Designing a nanobody against an acyl-CoA thioesterase

How does a binder grip the end of a helix, where much of the available chemistry is exposed backbone? This site on an acyl-CoA thioesterase from a Planctomycetota bacterium sets polar peptide groups beside nonpolar side chains, with acidic residues nearby. A binder has to accommodate all three.

Target sequence: MPEPHELRIPVRYSETDQMGVVHHGSYVIWLEEGRTALMASLGFPYDEVEKRGFAMAVRNLDLRYREPAKYGDTVLVRTTVERFRSASILYHYEVLRELDQRRLAEGAAEVACLNLRRGWAPAQLPTDIRTALENYLNGPT

Starting nanobody: DVQLQASGGGSVQAGGSLRLSCVASQNIDRFNSMGWYRQVPGSQRERVALIYRKSPTYAGSVEGRFTISRDNAKNSIYLQMNNLKPEDSAVYYCRAYRNDSYWGQGTQVTVSS

A model of the two together, with the target as the first chain:
């Protein structure tokens, strides 16, 4: 398994309720930021993929919440690609608190590749992205 | 806060070679991927080479002629360009990827027929 990509996110005030507890929906946004950063680190920033006529849309999302994050925390979003198919990528996630390394949440998302120019129909992942994912999954680093 | 400095451009006759260098201000081990782009006036920048750790990938138009390499001891990546063609004339930019992307200043490559 490749080493996880790690994104450091200081909790934003807008992500919390009156008691400073992060809303469970905020984690979904953190996961999106995590996979976006992973793919950018492989050489595929999302805005450039979109300019080529492709979109990535969540098909399935699974999250398990262990402990709440709070305002004042910094979280580490650890993301890997578990596998990919012709038109989708399966990501795995852990969310840790930076200070004490406790696992706050874990999950997975399956993200589908869609063709913006063909009514958002499923599309095969572009060849350069597939090659990069193969190198990511199979190469020692 | 990472700065990239590209160099090595110049004028060369078709069939010739050039080697571009890109020196980073910090240890490049922190970047999984680095790459080279080129831009002709009036067009968007297009990637010609990407290196993910040790694994290079190339645009079809340059495969077999260009080689990207990485020297962590010198905080540098290189682009060896062989068998240059007039259509390879462009400003070449290096790029490092992390959460955000970092760009070098361009270096001009001119290939005369």

All structures and outcomes here are computed predictions, untested by experiment. Numbering runs sequentially along each chain and follows no antibody scheme.

At the start, the nanobody's S33 hydrogen-bonds to the backbone of target S41 and L42 at the helix end, while its L50, Y52 and Y97 lie against that stretch and the following loop. Its R47 and R95 form salt bridges with target D128 and E48, respectively. Each mutant is built from and compared with the template, meaning the best design so far.

1. Is a mutant with N32F in CDR1 and Y52F in CDR2 predicted to bind more strongly? No, it is predicted to bind more weakly. In the template, N32 only grazes target S41, while Y52 rests against target L42, N135 and Y136. The edits replace a small amide with a ring and remove a hydroxyl, and the mutant cannot be placed reliably on the target. Either could be responsible, and neither is kept.

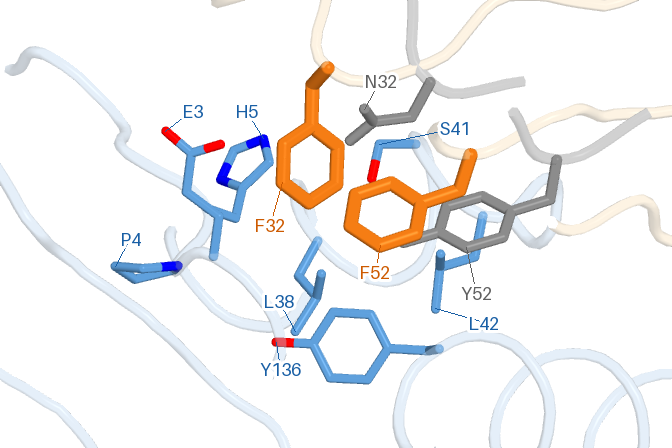
N32F and Y52F near target S41, L42 and Y136, with old side chains in gray, new ones in orange and target residues in blue. Only one of the repeated predictions is pictured each time, with dashes for its possible hydrogen bonds; only those that persist from model to model count as bonds in the text.

2. True or false: L50D in CDR2 makes the nanobody a weaker binder. True, by prediction, so the template stands. L50 covers target G43 and F44, and with aspartate there, no dependable binding geometry emerges. A plausible reason is that a carboxylate must shed water to occupy this nonpolar patch and gains little in return.

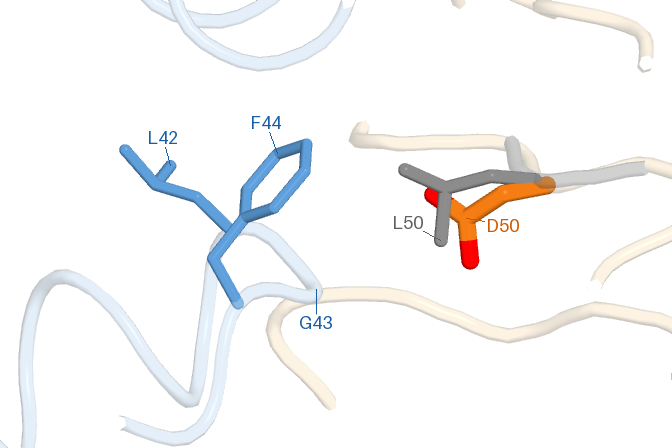
L50D, overlaid on the template's pose, beside target L42, G43 and F44.

3. How would you describe the impact of N32Y on predicted binding? Negative, most likely, and N32 stays. Where asparagine brushed target S41, tyrosine leaves the whole placement uncertain. Both mutants with an aromatic residue here have fared worse, which suggests that a bulky ring fits poorly beside the helix.

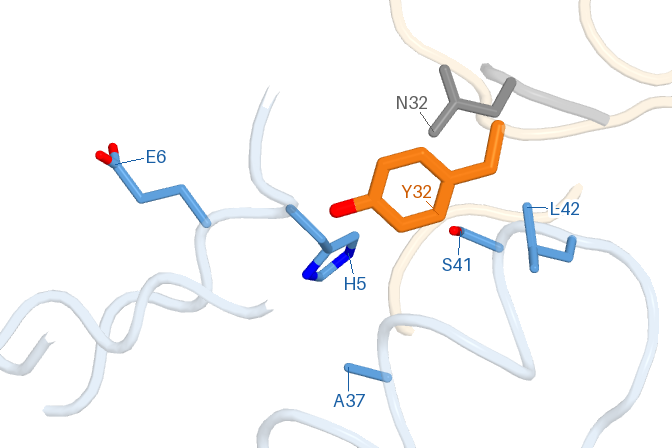
N32Y, overlaid on the template's pose, near target H5, A37 and S41.

4. Is binding preserved, improved or reduced following R53K in CDR2? Improved, according to the prediction, and K53 enters the template. Arginine leans on T141, the target's last residue, whereas lysine keeps the positive charge but finds no lasting partner. That contact appears dispensable, although its loss does not explain the gain.

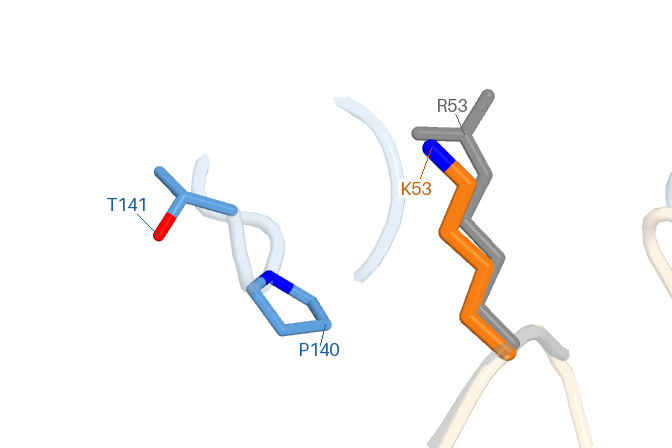
R53K near target P140 and T141.

5. Is a mutant with S55A in CDR2 and R98P in CDR3 predicted to bind more strongly? Yes, and both edits are carried forward. A55 touches target N135 just as serine did. Proline, which has no backbone NH, gives up the backbone hydrogen bond between R98 and target S41 and rests on target A40. The nanobody's Y52 also gains contact with target P140. Since the edits arrive together, neither can claim the credit.

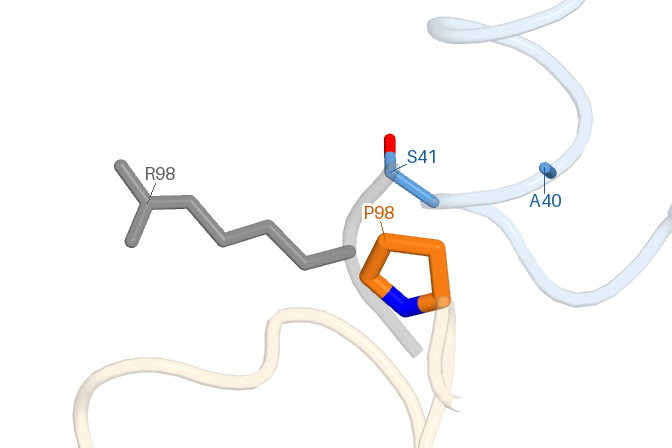
R98P beside target A40 and S41.

6. True or false: S33G in CDR1 weakens binding. True, and the predicted loss is large, so S33 remains. Serine hydrogen-bonds to the backbone of target S41 and L42 and nestles against L42, while the glycine mutant has no well-defined position on the target. Carbonyls at a helix end lack their usual helical partners, so removing a hydroxyl that can serve them is probably costly.

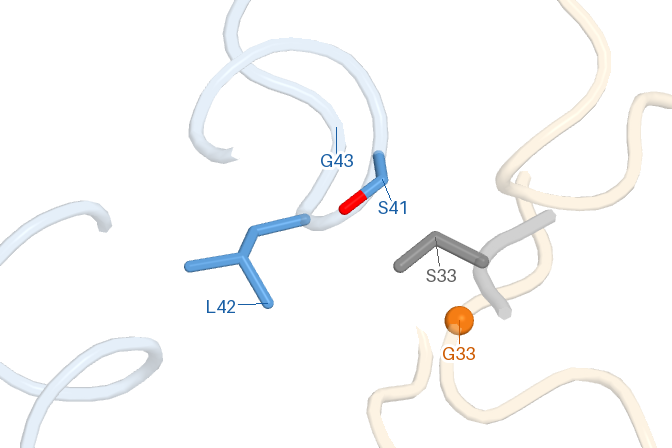
S33G beside target S41, L42 and G43.

7. What impact would you expect S33M to have on binding? Strongly negative, the prediction says, and the edit is dropped. Serine's bonds to the helix end give way to a complex that cannot be modelled with confidence. Methionine has no hydroxyl to donate a hydrogen bond and is probably too long to sit so near the target backbone.

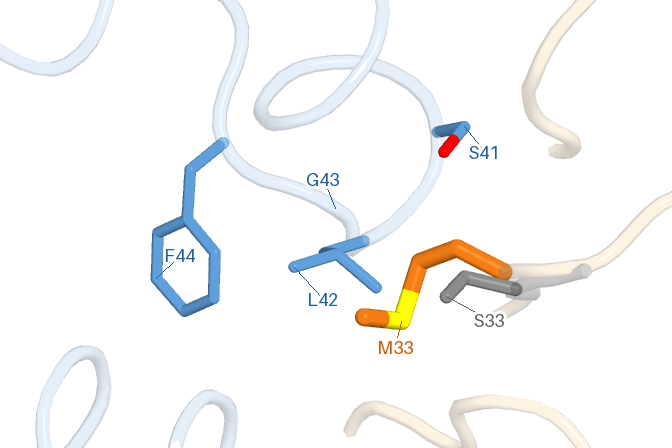
S33M, overlaid on the template's pose, with target S41, L42, G43 and F44.

8. Is binding preserved, improved or reduced following Y52F alone? It is predicted to be reduced, so the template keeps tyrosine. Phenylalanine meets the same target residues, L42, N135, Y136 and P140, but the nanobody's L50 loses touch with target G43. The hydroxyl may help seat the ring at this partly polar surface, though no specific hydrogen bond accounts for the preference.

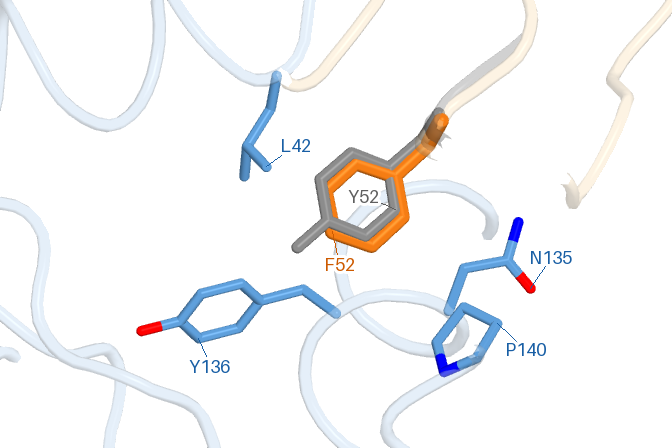
Y52F among target L42, N135, Y136 and P140.

9. Is the Y97F mutant, edited in CDR3, predicted to bind more strongly? Yes, and F97 joins the template. Both rings lie across target S41, G43 and P45, so the contacts alone do not explain the difference. Perhaps this surface rewards the ring while offering the hydroxyl no partner. The same substitution thus has opposite effects at nanobody positions 52 and 97.

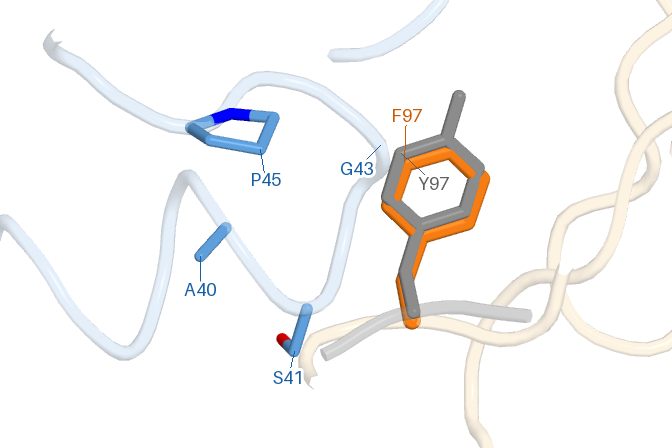
Y97F against target A40, S41, G43 and P45.

10. True or false: S33L together with T57N in CDR2 makes a weaker binder. True, a far weaker one by prediction, and neither edit survives. In the template, S33 bonds to the helix end and T57 touches target T131, but the mutant finds no convincing fit. Leucine is the likelier culprit given the earlier losses at position 33, although T57N is not tested separately.

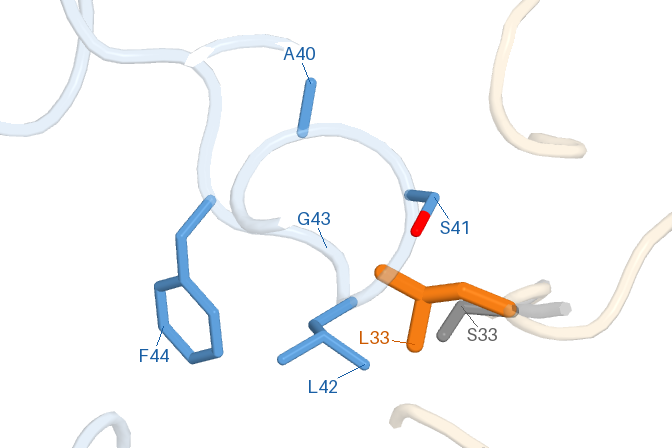
S33L, overlaid on the template's pose, beside target residues A40 through F44.

11. How would you describe the impact of P98R, which restores the starting residue? Positive for predicted binding, and R98 returns to the template. Proline's contact with target A40 is exchanged for the backbone hydrogen bond to target S41, probably because the NH is available again. The nanobody's F97 now reaches A40, and its N99 hydrogen-bonds to target H5 and touches L7. These gains apparently outweigh the loss of S33's bond to target L42 and T57's contact with target T131. In hindsight, S55A may have been the useful half of mutant 5.

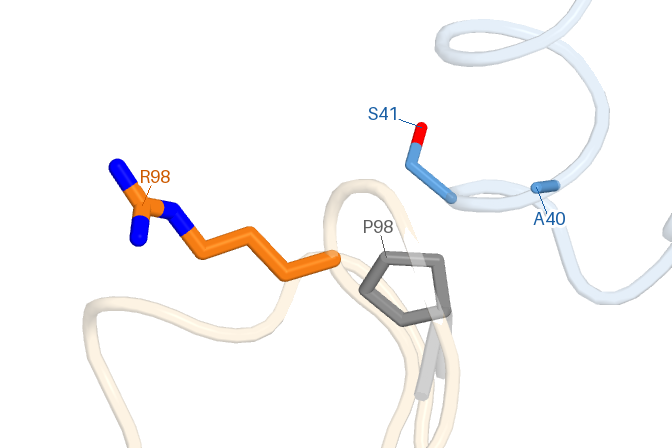
P98R beside target A40 and S41.

12. Is binding preserved, improved or reduced following N99D and D100E in CDR3? Sharply reduced in the prediction, leaving the template unchanged. N99 hydrogen-bonds to target H5 and sits against L7 and A37, whereas D99 holds none of them. Position 100 has no consistent partner before or after, and R98 loses its backbone bond to target S41. Added negative charge may pull the loop off this partly nonpolar patch, but the two edits' effects cannot be separated.

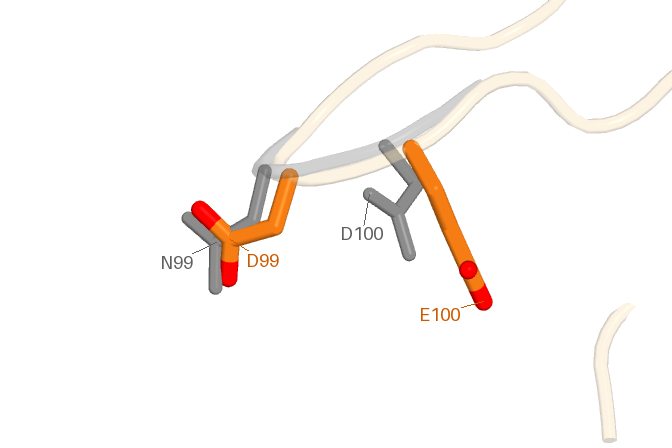
N99D and D100E, with the template overlaid on the mutant's pose and no target residue near enough to draw.

13. Is the S33T mutant predicted to bind more strongly? No, more weakly, and serine is retained. Threonine keeps a hydrogen bond to the backbone of target S41 and the contact with L42, but loses the backbone-to-backbone bond. The nanobody's N32, which in the template now hydrogen-bonds to S41, lets go, and framework R47 loses its bond to target G43. R47 instead pairs with target D128, close to the like-charged target R52, while nanobody L50 gains target F44. The extra methyl seems to shift the interface, though keeping a hydroxyl may explain why threonine costs less than glycine or methionine.

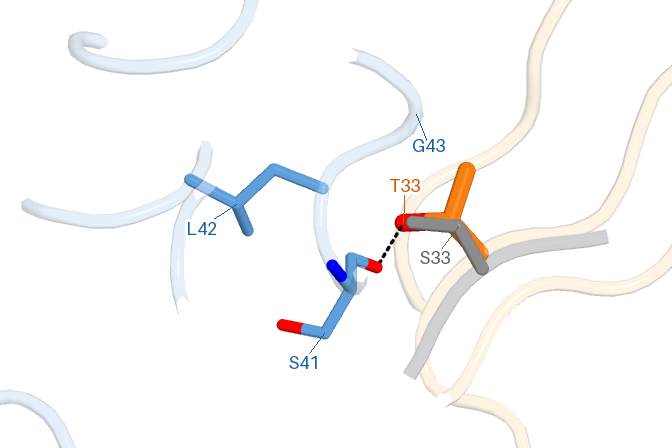
S33T beside target S41, L42 and G43.

14. True or false: combining S33T with N99D weakens predicted binding. True, so both are discarded. T33 again lacks the backbone-to-backbone bond, N32 releases target S41, and R47 sits near target D128 and R52. L50 trades target G43 for F44, and D99 only skims target H5 and L7, without asparagine's hydrogen bond. The drop is milder than in mutant 12, hinting that D100E contributed there.

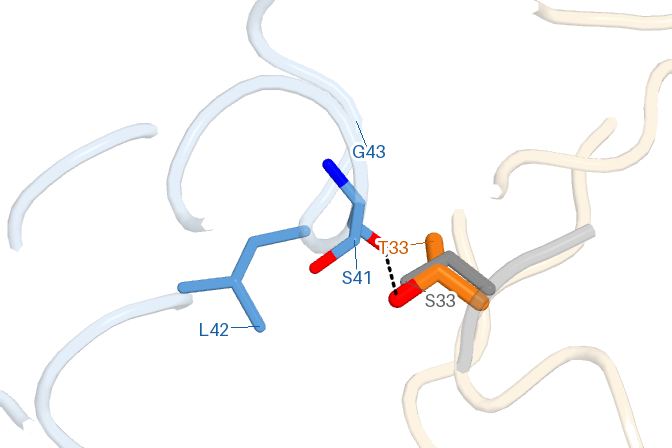
The S33T edit of the double mutant, with target S41, L42 and G43.

15. How would you describe the impact of S33N with F97G? Strongly negative for predicted binding, and the template holds. The pair alters the serine bonded to target S41 and removes the ring covering target A40, S41, G43 and P45. No trustworthy arrangement of the complex results. Both changes plausibly loosen the hold on the helix end, but their shares are unknown.

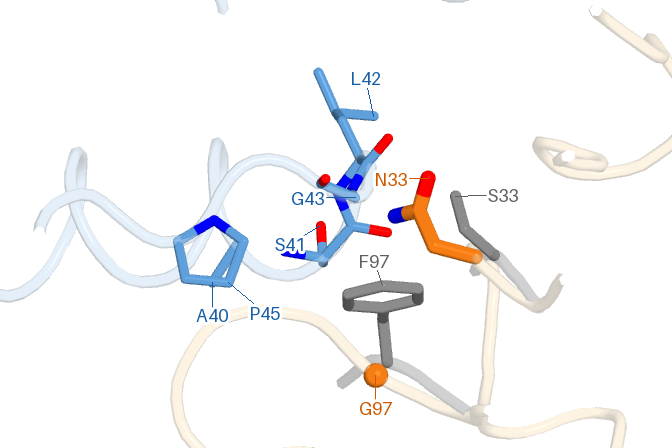
S33N and F97G, overlaid on the template's pose, with target A40, S41, L42, G43 and P45.

The best design is mutant 11, which carries R53K, S55A and Y97F. Its interface is modelled with confidence, and it is predicted to bind far better than the starting nanobody.

Final sequence: DVQLQASGGGSVQAGGSLRLSCVASQNIDRFNSMGWYRQVPGSQRERVALIYKKAPTYAGSVEGRFTISRDNAKNSIYLQMNNLKPEDSAVYYCRAFRNDSYWGQGTQVTVSS

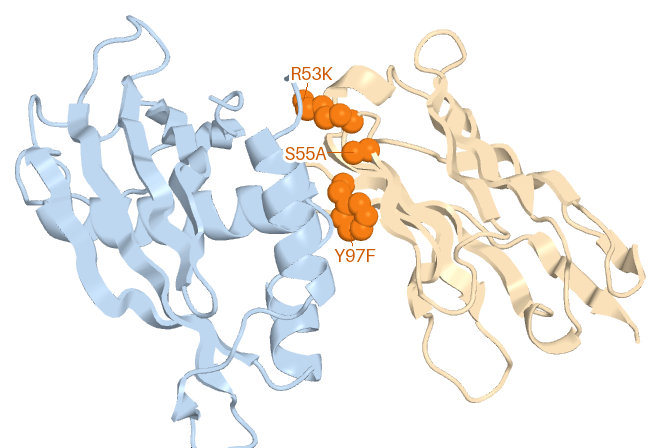
The whole final complex, with the target in pale blue, the nanobody in pale orange and the side chains changed from the start as orange spheres.

The predictions favor a binder that hydrogen-bonds to the helix end around target S41 and covers the surface beside it. Nanobody position 33 is best served by serine's small, hydroxyl-bearing side chain, position 32 by asparagine, and position 98 by a residue with a free backbone NH. Around these, the preferred residues are nonpolar leucine at 50, tyrosine at 52, phenylalanine at 97 and neutral asparagine at 99. R47 bonds to the backbone of target G43 and R95 pairs with target E48, though neither is varied. Lysine at 53 is favored for unclear reasons, and alanine at 55 may help. The predictions argue against replacing S33, putting aromatic rings at 32 or proline at 98, removing the hydroxyl of Y52, and introducing negative charge at 50 or, probably, 99.